# Side-chain swaps in a nanobody designed against methionine–tRNA ligase

The target was methionine–tRNA ligase, the enzyme that attaches methionine to its tRNA. The sequence used may represent a single domain. The site spanned several strands, their neighboring loops and the N-terminal segment, presenting both hydrophobic and charged side chains.

Target sequence: MNFGDKMDINVKLEDFQKIDMRVGKIKEVKDIEGSKNLYHLIIDLGDKEYNSVAGIANAYKKEELIGKKVIVITNLEPRKIRGILSNCMILAAVDNDKISLLTIDKDLNVGSKIF

Starting nanobody sequence: QVQLQESGGGLVMTGGSLRLSCAVSGRTDVRYSMAWFRQAPGKEREFVSGMRYGGDSTYSADSVKDRFTISRDKTKNTVYLQMNSLKPEDTAVYYCAAILAIRSLGILDEDIMDYWGQGTQVTVSS

Structure prediction before any mutation:
Amino acid sequence: MNFGDKMDINVKLEDFQKIDMRVGKIKEVKDIEGSKNLYHLIIDLGDKEYNSVAGIANAYKKEELIGKKVIVITNLEPRKIRGILSNCMILAAVDNDKISLLTIDKDLNVGSKIF
Amino acid sequence: QVQLQESGGGLVMTGGSLRLSCAVSGRTDVRYSMAWFRQAPGKEREFVSGMRYGGDSTYSADSVKDRFTISRDKTKNTVYLQMNSLKPEDTAVYYCAAILAIRSLGILDEDIMDYWGQGTQVTVSS
Repeated sequence: MNFGDKMDINVKLEDFQKIDMRVGKIKEVKDIEGSKNLYHLIIDLGDKEYNSVAGIANAYKKEELIGKKVIVITNLEPRKIRGILSNCMILAAVDNDKISLLTIDKDLNVGSKIF
Repeated sequence: QVQLQESGGGLVMTGGSLRLSCAVSGRTDVRYSMAWFRQAPGKEREFVSGMRYGGDSTYSADSVKDRFTISRDKTKNTVYLQMNSLKPEDTAVYYCAAILAIRSLGILDEDIMDYWGQGTQVTVSS
């Protein structure tokens, strides 16, 4: 009814701990045929590469993404988008139409855990 | 699961106005970002207007941004598309779509939307 307006704003710590977040590194950025807005990102997490589909093509050029360390959620249910199995989600801050990807302040290894 | 049902379509003269409604039911205890898309005969479906959850960010395609406005009535679980200064090129089936808010990074592209309505026809005559 209320679109979540009455949701408790206090999240239990044990619920937050269910989310697996890591430092990843964008290895490849591919266009998706038929899409002007979506990139297919291949993200290295140290132990394997993950796929993410993200609508950031209007905010980032490919060359500024390759090699960038980003924060990802690794344990969401996968989605299939235009034939690509998206199995992680990159995190960003959004202010109106502006998007800024989250990264680490001081450098840490790919796969480092986020608390 | 959430269900979306559009209404308010119809025949209108060039220069006229319509307000489309999208009723949201089912799982309404979670946060959604919402968008309107449209598909004219023989064309690909295209983004019209979107509203990210968080209340402060709406945006529209360049072709409609001065004429169409998306809004929400939280008490009725309803999203609206106010369409003003209608043109024959606005003739299309209009679709309401939703995505879980946490997944709505970037442009609300049709390929990332989780849920779709069945559509409502808008016909703009000269």

Residues were numbered sequentially along each chain, not by an antibody scheme. All structures and binding outcomes were computed rather than measured. Each mutant was built from the best design so far and compared with it, and every swap was in the binder.

## 1. R103Y

R103Y replaced a CDR3 arginine that lay against target R79, bringing like charges together. Predicted affinity was similar to that of the starting design, and the swap was not kept.

The tyrosine still touched target R79 and hydrogen-bonded to the backbone of target E77, while binder I102 reached target L76. Relieving the charge repulsion was apparently insufficient by itself.

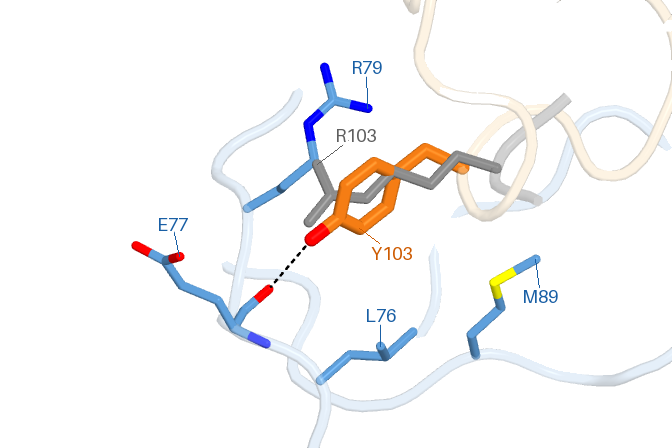
R103Y near target L76, E77, R79 and M89, with the old side chain gray, the new one orange and target residues blue. Each close-up shows one of several predicted models, with close polar atoms joined by dashes; the text counts only contacts that most of the models share.

## 2. S57G

S57G removed a CDR2 side chain that hydrogen-bonded to the backbone of target N96. In terms of predicted binding, the mutant was on par with the starting design, so serine stayed.

Glycine only grazed target N96, suggesting that the hydrogen bond contributed little.

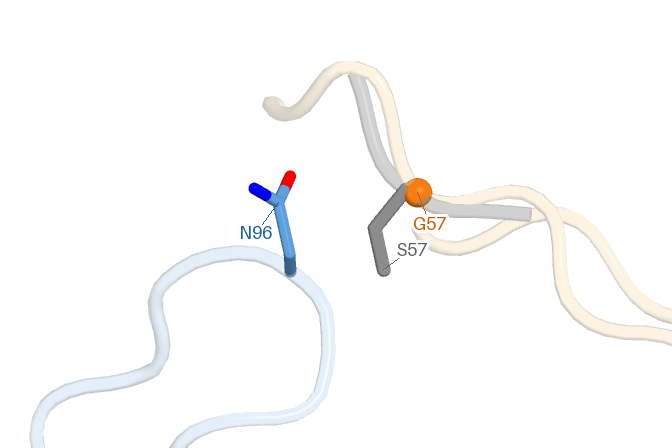
S57G beside target N96.

## 3. V30M, R103Y and L108R

This mutant combined R103Y, next to target R79, with V30M in CDR1 and L108R in CDR3, where neither original residue touched the target consistently. It was predicted to bind more strongly and became the best design so far.

Binder M30 also lacked a lasting contact, Y103 rested on target R79 and M89, and R108 met target N37. Binder L105 lost contact with target I90, and binder I107 lost its backbone hydrogen bond to target G55. Because R103Y alone had been neutral, the new arginine was a plausible contributor, although this mutant did not isolate it.

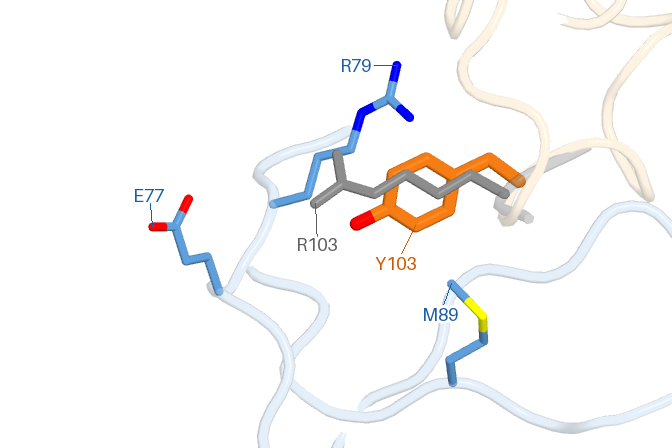
R103Y with target E77, R79 and M89.

## 4. D56Y

D56Y replaced a CDR2 aspartate that only brushed target N96. In the prediction, the mutant looked like neither a gain nor a loss, and it was set aside.

Tyrosine made the same marginal contact, so its ring probably found no useful surface to cover.

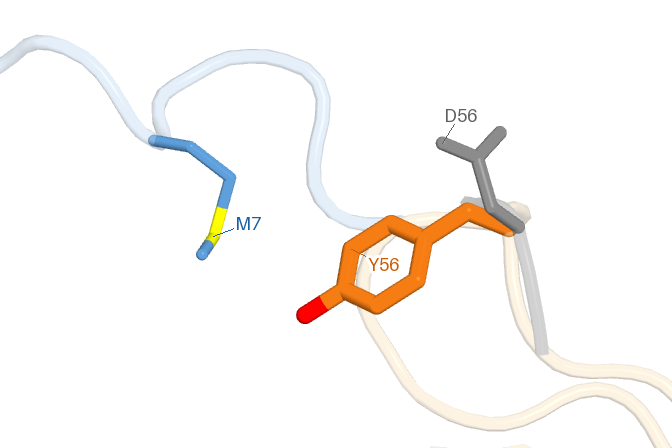
D56Y with target M7.

## 5. D56Q

D56Q exchanged the same aspartate, at the fringe of target N96, for a neutral amide. With this swap, target engagement was expected to be preserved, and the best design so far was unchanged.

Glutamine had no persistent partner, although binder framework residue R72 gained a salt bridge to target D5. Together with the tyrosine result, this suggested that neither charge nor size mattered much here.

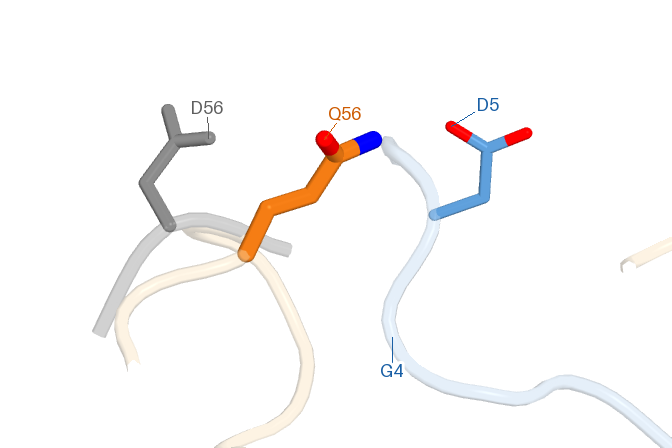
D56Q with target G4 and D5.

## 6. Y59G, L105Y and D109H

Before these swaps, Y59 in CDR2 lay against target N96 and D97. In CDR3, L105 contacted target A92 and I99, while D109 hydrogen-bonded to target S35 and touched target L38. Computationally, the mutant bound far less favorably than the best design so far and was discarded.

It could not be placed reliably on the target, so its contacts were unknown. Tyrosine may have crowded the hydrophobic patch occupied by leucine, but losing the ring at position 59 or the carboxylate at 109 could also have been responsible.

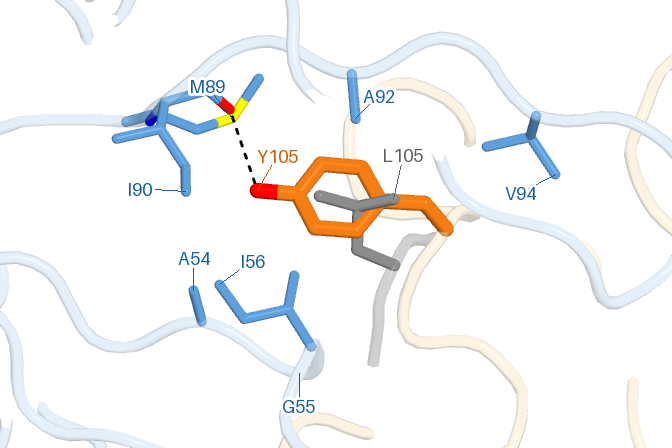
L105Y among target I56, M89, I90, A92 and V94.

## 7. R52Y

R52Y replaced a CDR2 arginine that leaned on target V94 and hydrogen-bonded to the backbone of target N96. Predicted affinity was higher than for the best design so far, and the swap was carried forward.

Tyrosine kept the valine contact without the hydrogen bond. An uncharged ring probably suited this nonpolar neighbor better than arginine, whose charge is costly to shield from water.

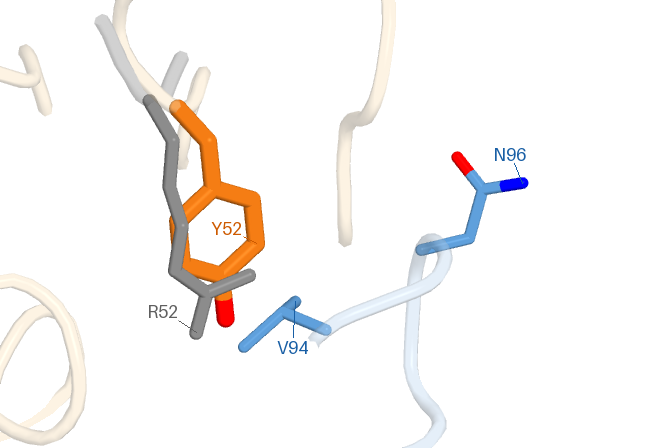
R52Y beside target V94 and N96.

## 8. I112W

I112W enlarged a CDR3 residue that touched target L38 and I81 and hydrogen-bonded through its backbone to target R79. In terms of predicted binding, the mutant was superior to the best design so far and replaced it.

Tryptophan retained the backbone bond and lay against target V53, R79 and I81. The broad indole presumably covered more of this largely hydrophobic surface.

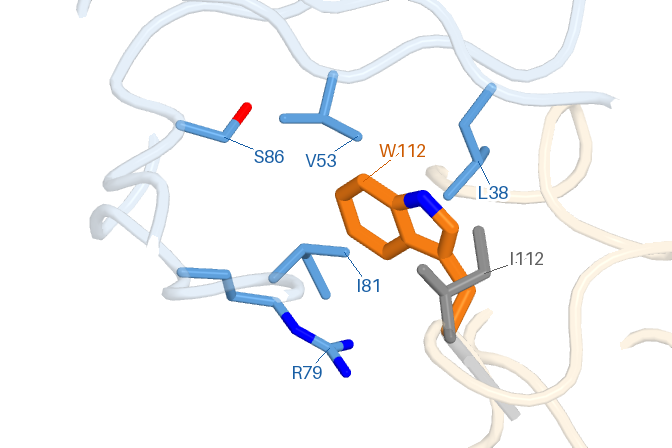
I112W among target L38, V53, R79 and I81.

## 9. M30T, R108L and W112Y

Of the binder residues replaced, M30 grazed target N2, R108 contacted target N58 and hydrogen-bonded to the backbone of target G55, and W112 covered target V53, R79 and I81. The mutant was predicted to bind much less strongly and was not kept.

Binder T30 only skimmed the target's N-terminus, and L108 had no stable contact. Binder Y112 touched target L38 and I81, kept its backbone bond, and added hydrogen bonds to the backbones of target V53 and G55. Binder I107 gained contacts with target N37 and G55, but binder R31, Y53 and Y103 parted from target N2, M7 and M89, respectively. The new polar bonds apparently failed to offset the losses, though no single swap could be blamed.

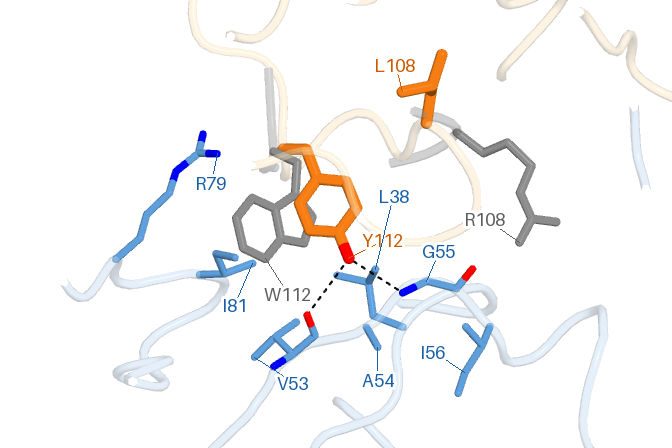
W112Y and R108L with target L38, V53, G55, R79 and I81.

## 10. R31V, T58Y and D111K

Beforehand, R31 in CDR1 touched target N2, the backbone of T58 in CDR2 hydrogen-bonded to target N96, and D111 in CDR3 formed a salt bridge with target R82. The modelled mutant looked like a large step backward and was dropped.

No dependable bound arrangement emerged. Placing lysine near target R82 could have turned attraction into repulsion, but that effect was not separable from the other swaps.

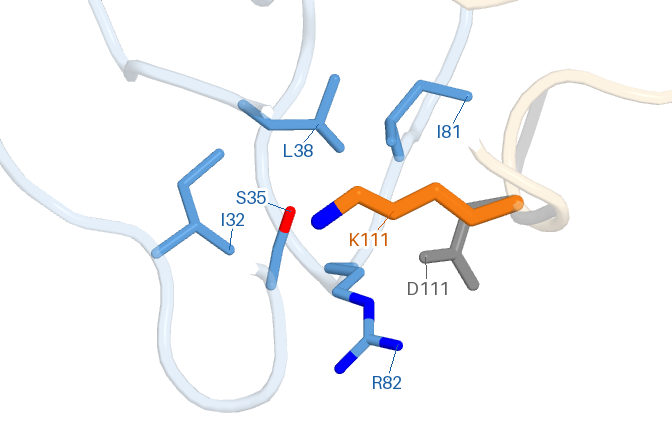
D111K laid onto the earlier design's pose, with target S35, L38, I81 and R82.

## 11. D109N

D109N neutralized a CDR3 aspartate that hydrogen-bonded to target N37 and touched target L38. With this swap, engagement was expected to remain about the same, and aspartate was retained.

Asparagine kept only the leucine contact, and binder R108 lost its hydrogen bond to the backbone of target G55. Neither the charge nor these bonds appeared essential in this design.

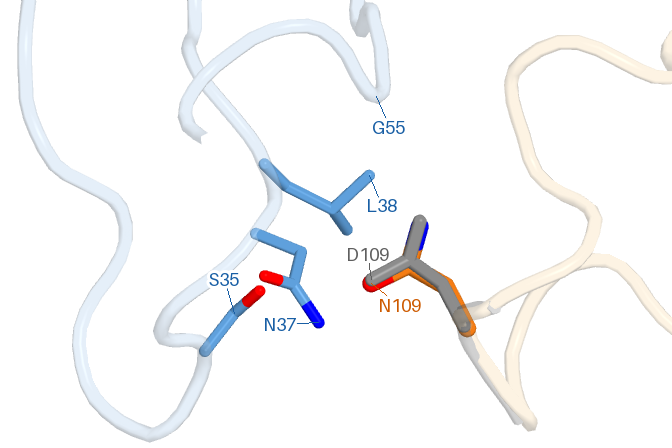
D109N with target S35, N37, L38 and G55.

## 12. Y59F

Y59F removed the hydroxyl from a CDR2 tyrosine that rested on target D97. Computationally, the mutant bound favorably compared with the best design so far, and the swap was adopted.

Phenylalanine contacted both target N96 and D97. Elsewhere, the salt bridge to target R82 passed from binder D111 to D109, with D111 instead bonding to that arginine's backbone. Binder Y53 lost contact with target M7, and binder R108 lost its bond to target G55. The ring may have settled better without its hydroxyl, although the distant rearrangements left the cause uncertain.

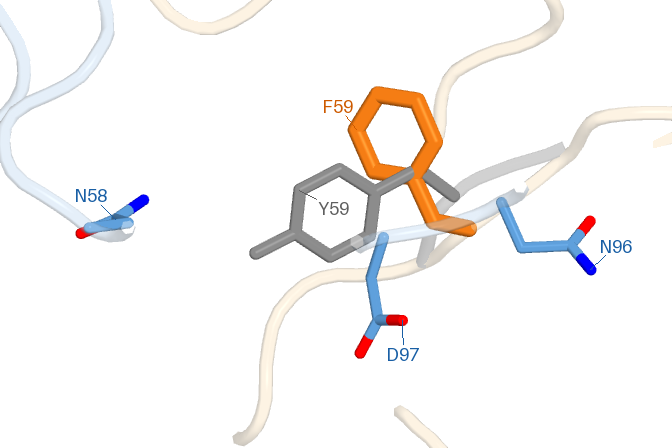
Y59F with target N58, N96 and D97.

## 13. Y52R

Y52R restored the original arginine in place of the tyrosine lying on target V94. Predicted affinity was lower than for the best design so far, so tyrosine stayed.

Arginine kept the valine contact and recovered its hydrogen bond to the backbone of target N96. Binder D109 lost its links to target S35 and R82, while binder D111 regained the salt bridge. As with the forward swap, an aromatic ring here seemed to be worth more than the hydrogen bond.

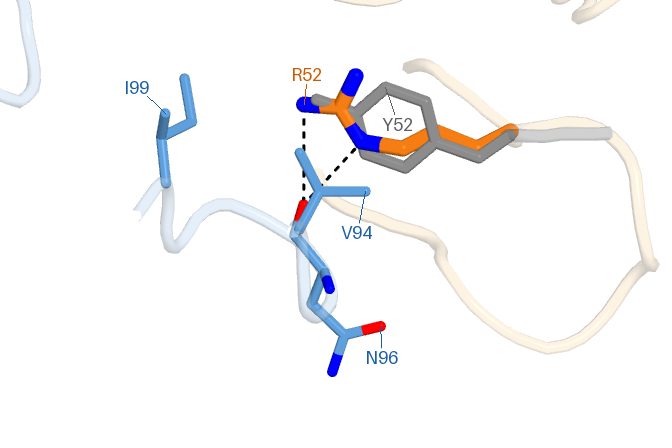
Y52R with target V94, N96 and I99.

## 14. R108I, D111H and D114Q

These swaps replaced charged CDR3 residues: R108 touched target N37, D111 lay against target R82 and bonded to its backbone, and D114 formed a salt bridge with target R79. With all three, engagement was expected to be severely impaired, and the mutant was rejected.

The prediction yielded no trustworthy complex. Removing acidic partners of the target's arginines was a plausible cause, as was losing binder R108.

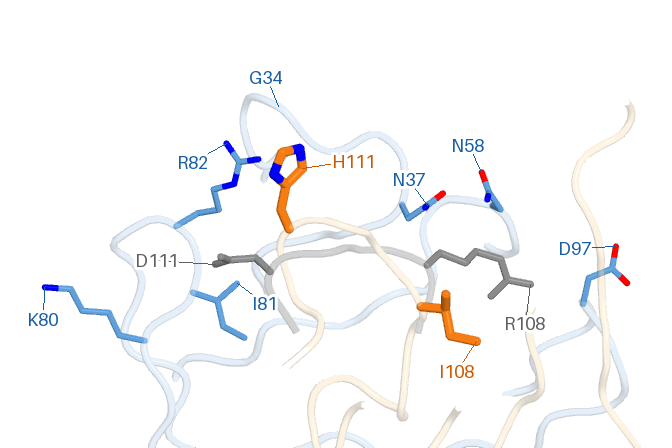
D111H and R108I with target N37, N58, K80, I81 and R82.

## 15. R108M

R108M exchanged the CDR3 arginine touching target N37 for a long, uncharged side chain. In terms of predicted binding, the mutant was inferior to the best design so far, and arginine was kept.

Methionine made only glancing contact with target N37 and N58. Around target R82, binder D109 lost its packing and binder D111 traded its hydrogen bond for a salt bridge. Arginine's polar tip probably suited the target's asparagines better, consistent with the gain in mutant 3 and the losses in mutants 9 and 14.

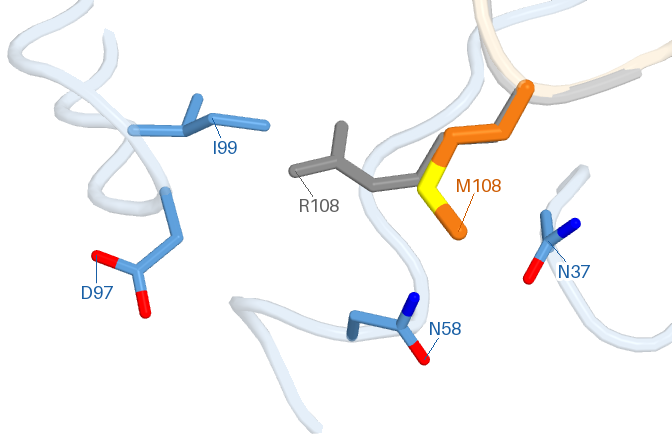
R108M with target N37, N58, D97 and I99.

## Final design and target preferences

The best design overall was mutant 12, carrying V30M, R52Y, Y59F, R103Y, L108R and I112W. It was predicted to bind far better than the starting nanobody, and its interface was modelled with confidence.

Final sequence: QVQLQESGGGLVMTGGSLRLSCAVSGRTDMRYSMAWFRQAPGKEREFVSGMYYGGDSTFSADSVKDRFTISRDKTKNTVYLQMNSLKPEDTAVYYCAAILAIYSLGIRDEDWMDYWGQGTQVTVSS

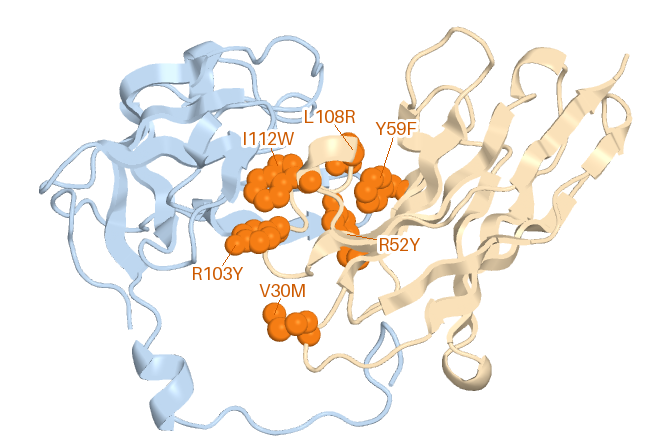
The final complex, with the target pale blue, the binder pale orange and side chains differing from the start as orange spheres.

The predictions favored aromatic binder residues at three positions, each supported by a single swap: tyrosine at 52 against target V94, phenylalanine at 59 against target N96 and D97, and tryptophan at 112 over target L38, V53, R79 and I81. They also favored arginine over methionine at 108, beside target N37.

Other features had less direct support. Binder L105 sat on target I56, A92 and I99, binder I102 and Y103 covered target M89, and framework residues surrounded target F3. Binder aspartates 109 and 111 faced target R82, and aspartate 114 paired with target R79, although asparagine had been tolerated at 109 in an earlier design. Single swaps at 56, 57 and 103 made little difference, and extra hydrogen bonds did not reliably signal a gain.

The predictions argued against arginine at 52 and nonpolar residues at 108. On the weaker evidence of combined swaps, they also discouraged removing the ring at 59, enlarging 105, shrinking 112, or stripping the acidic residues opposite the target's arginines.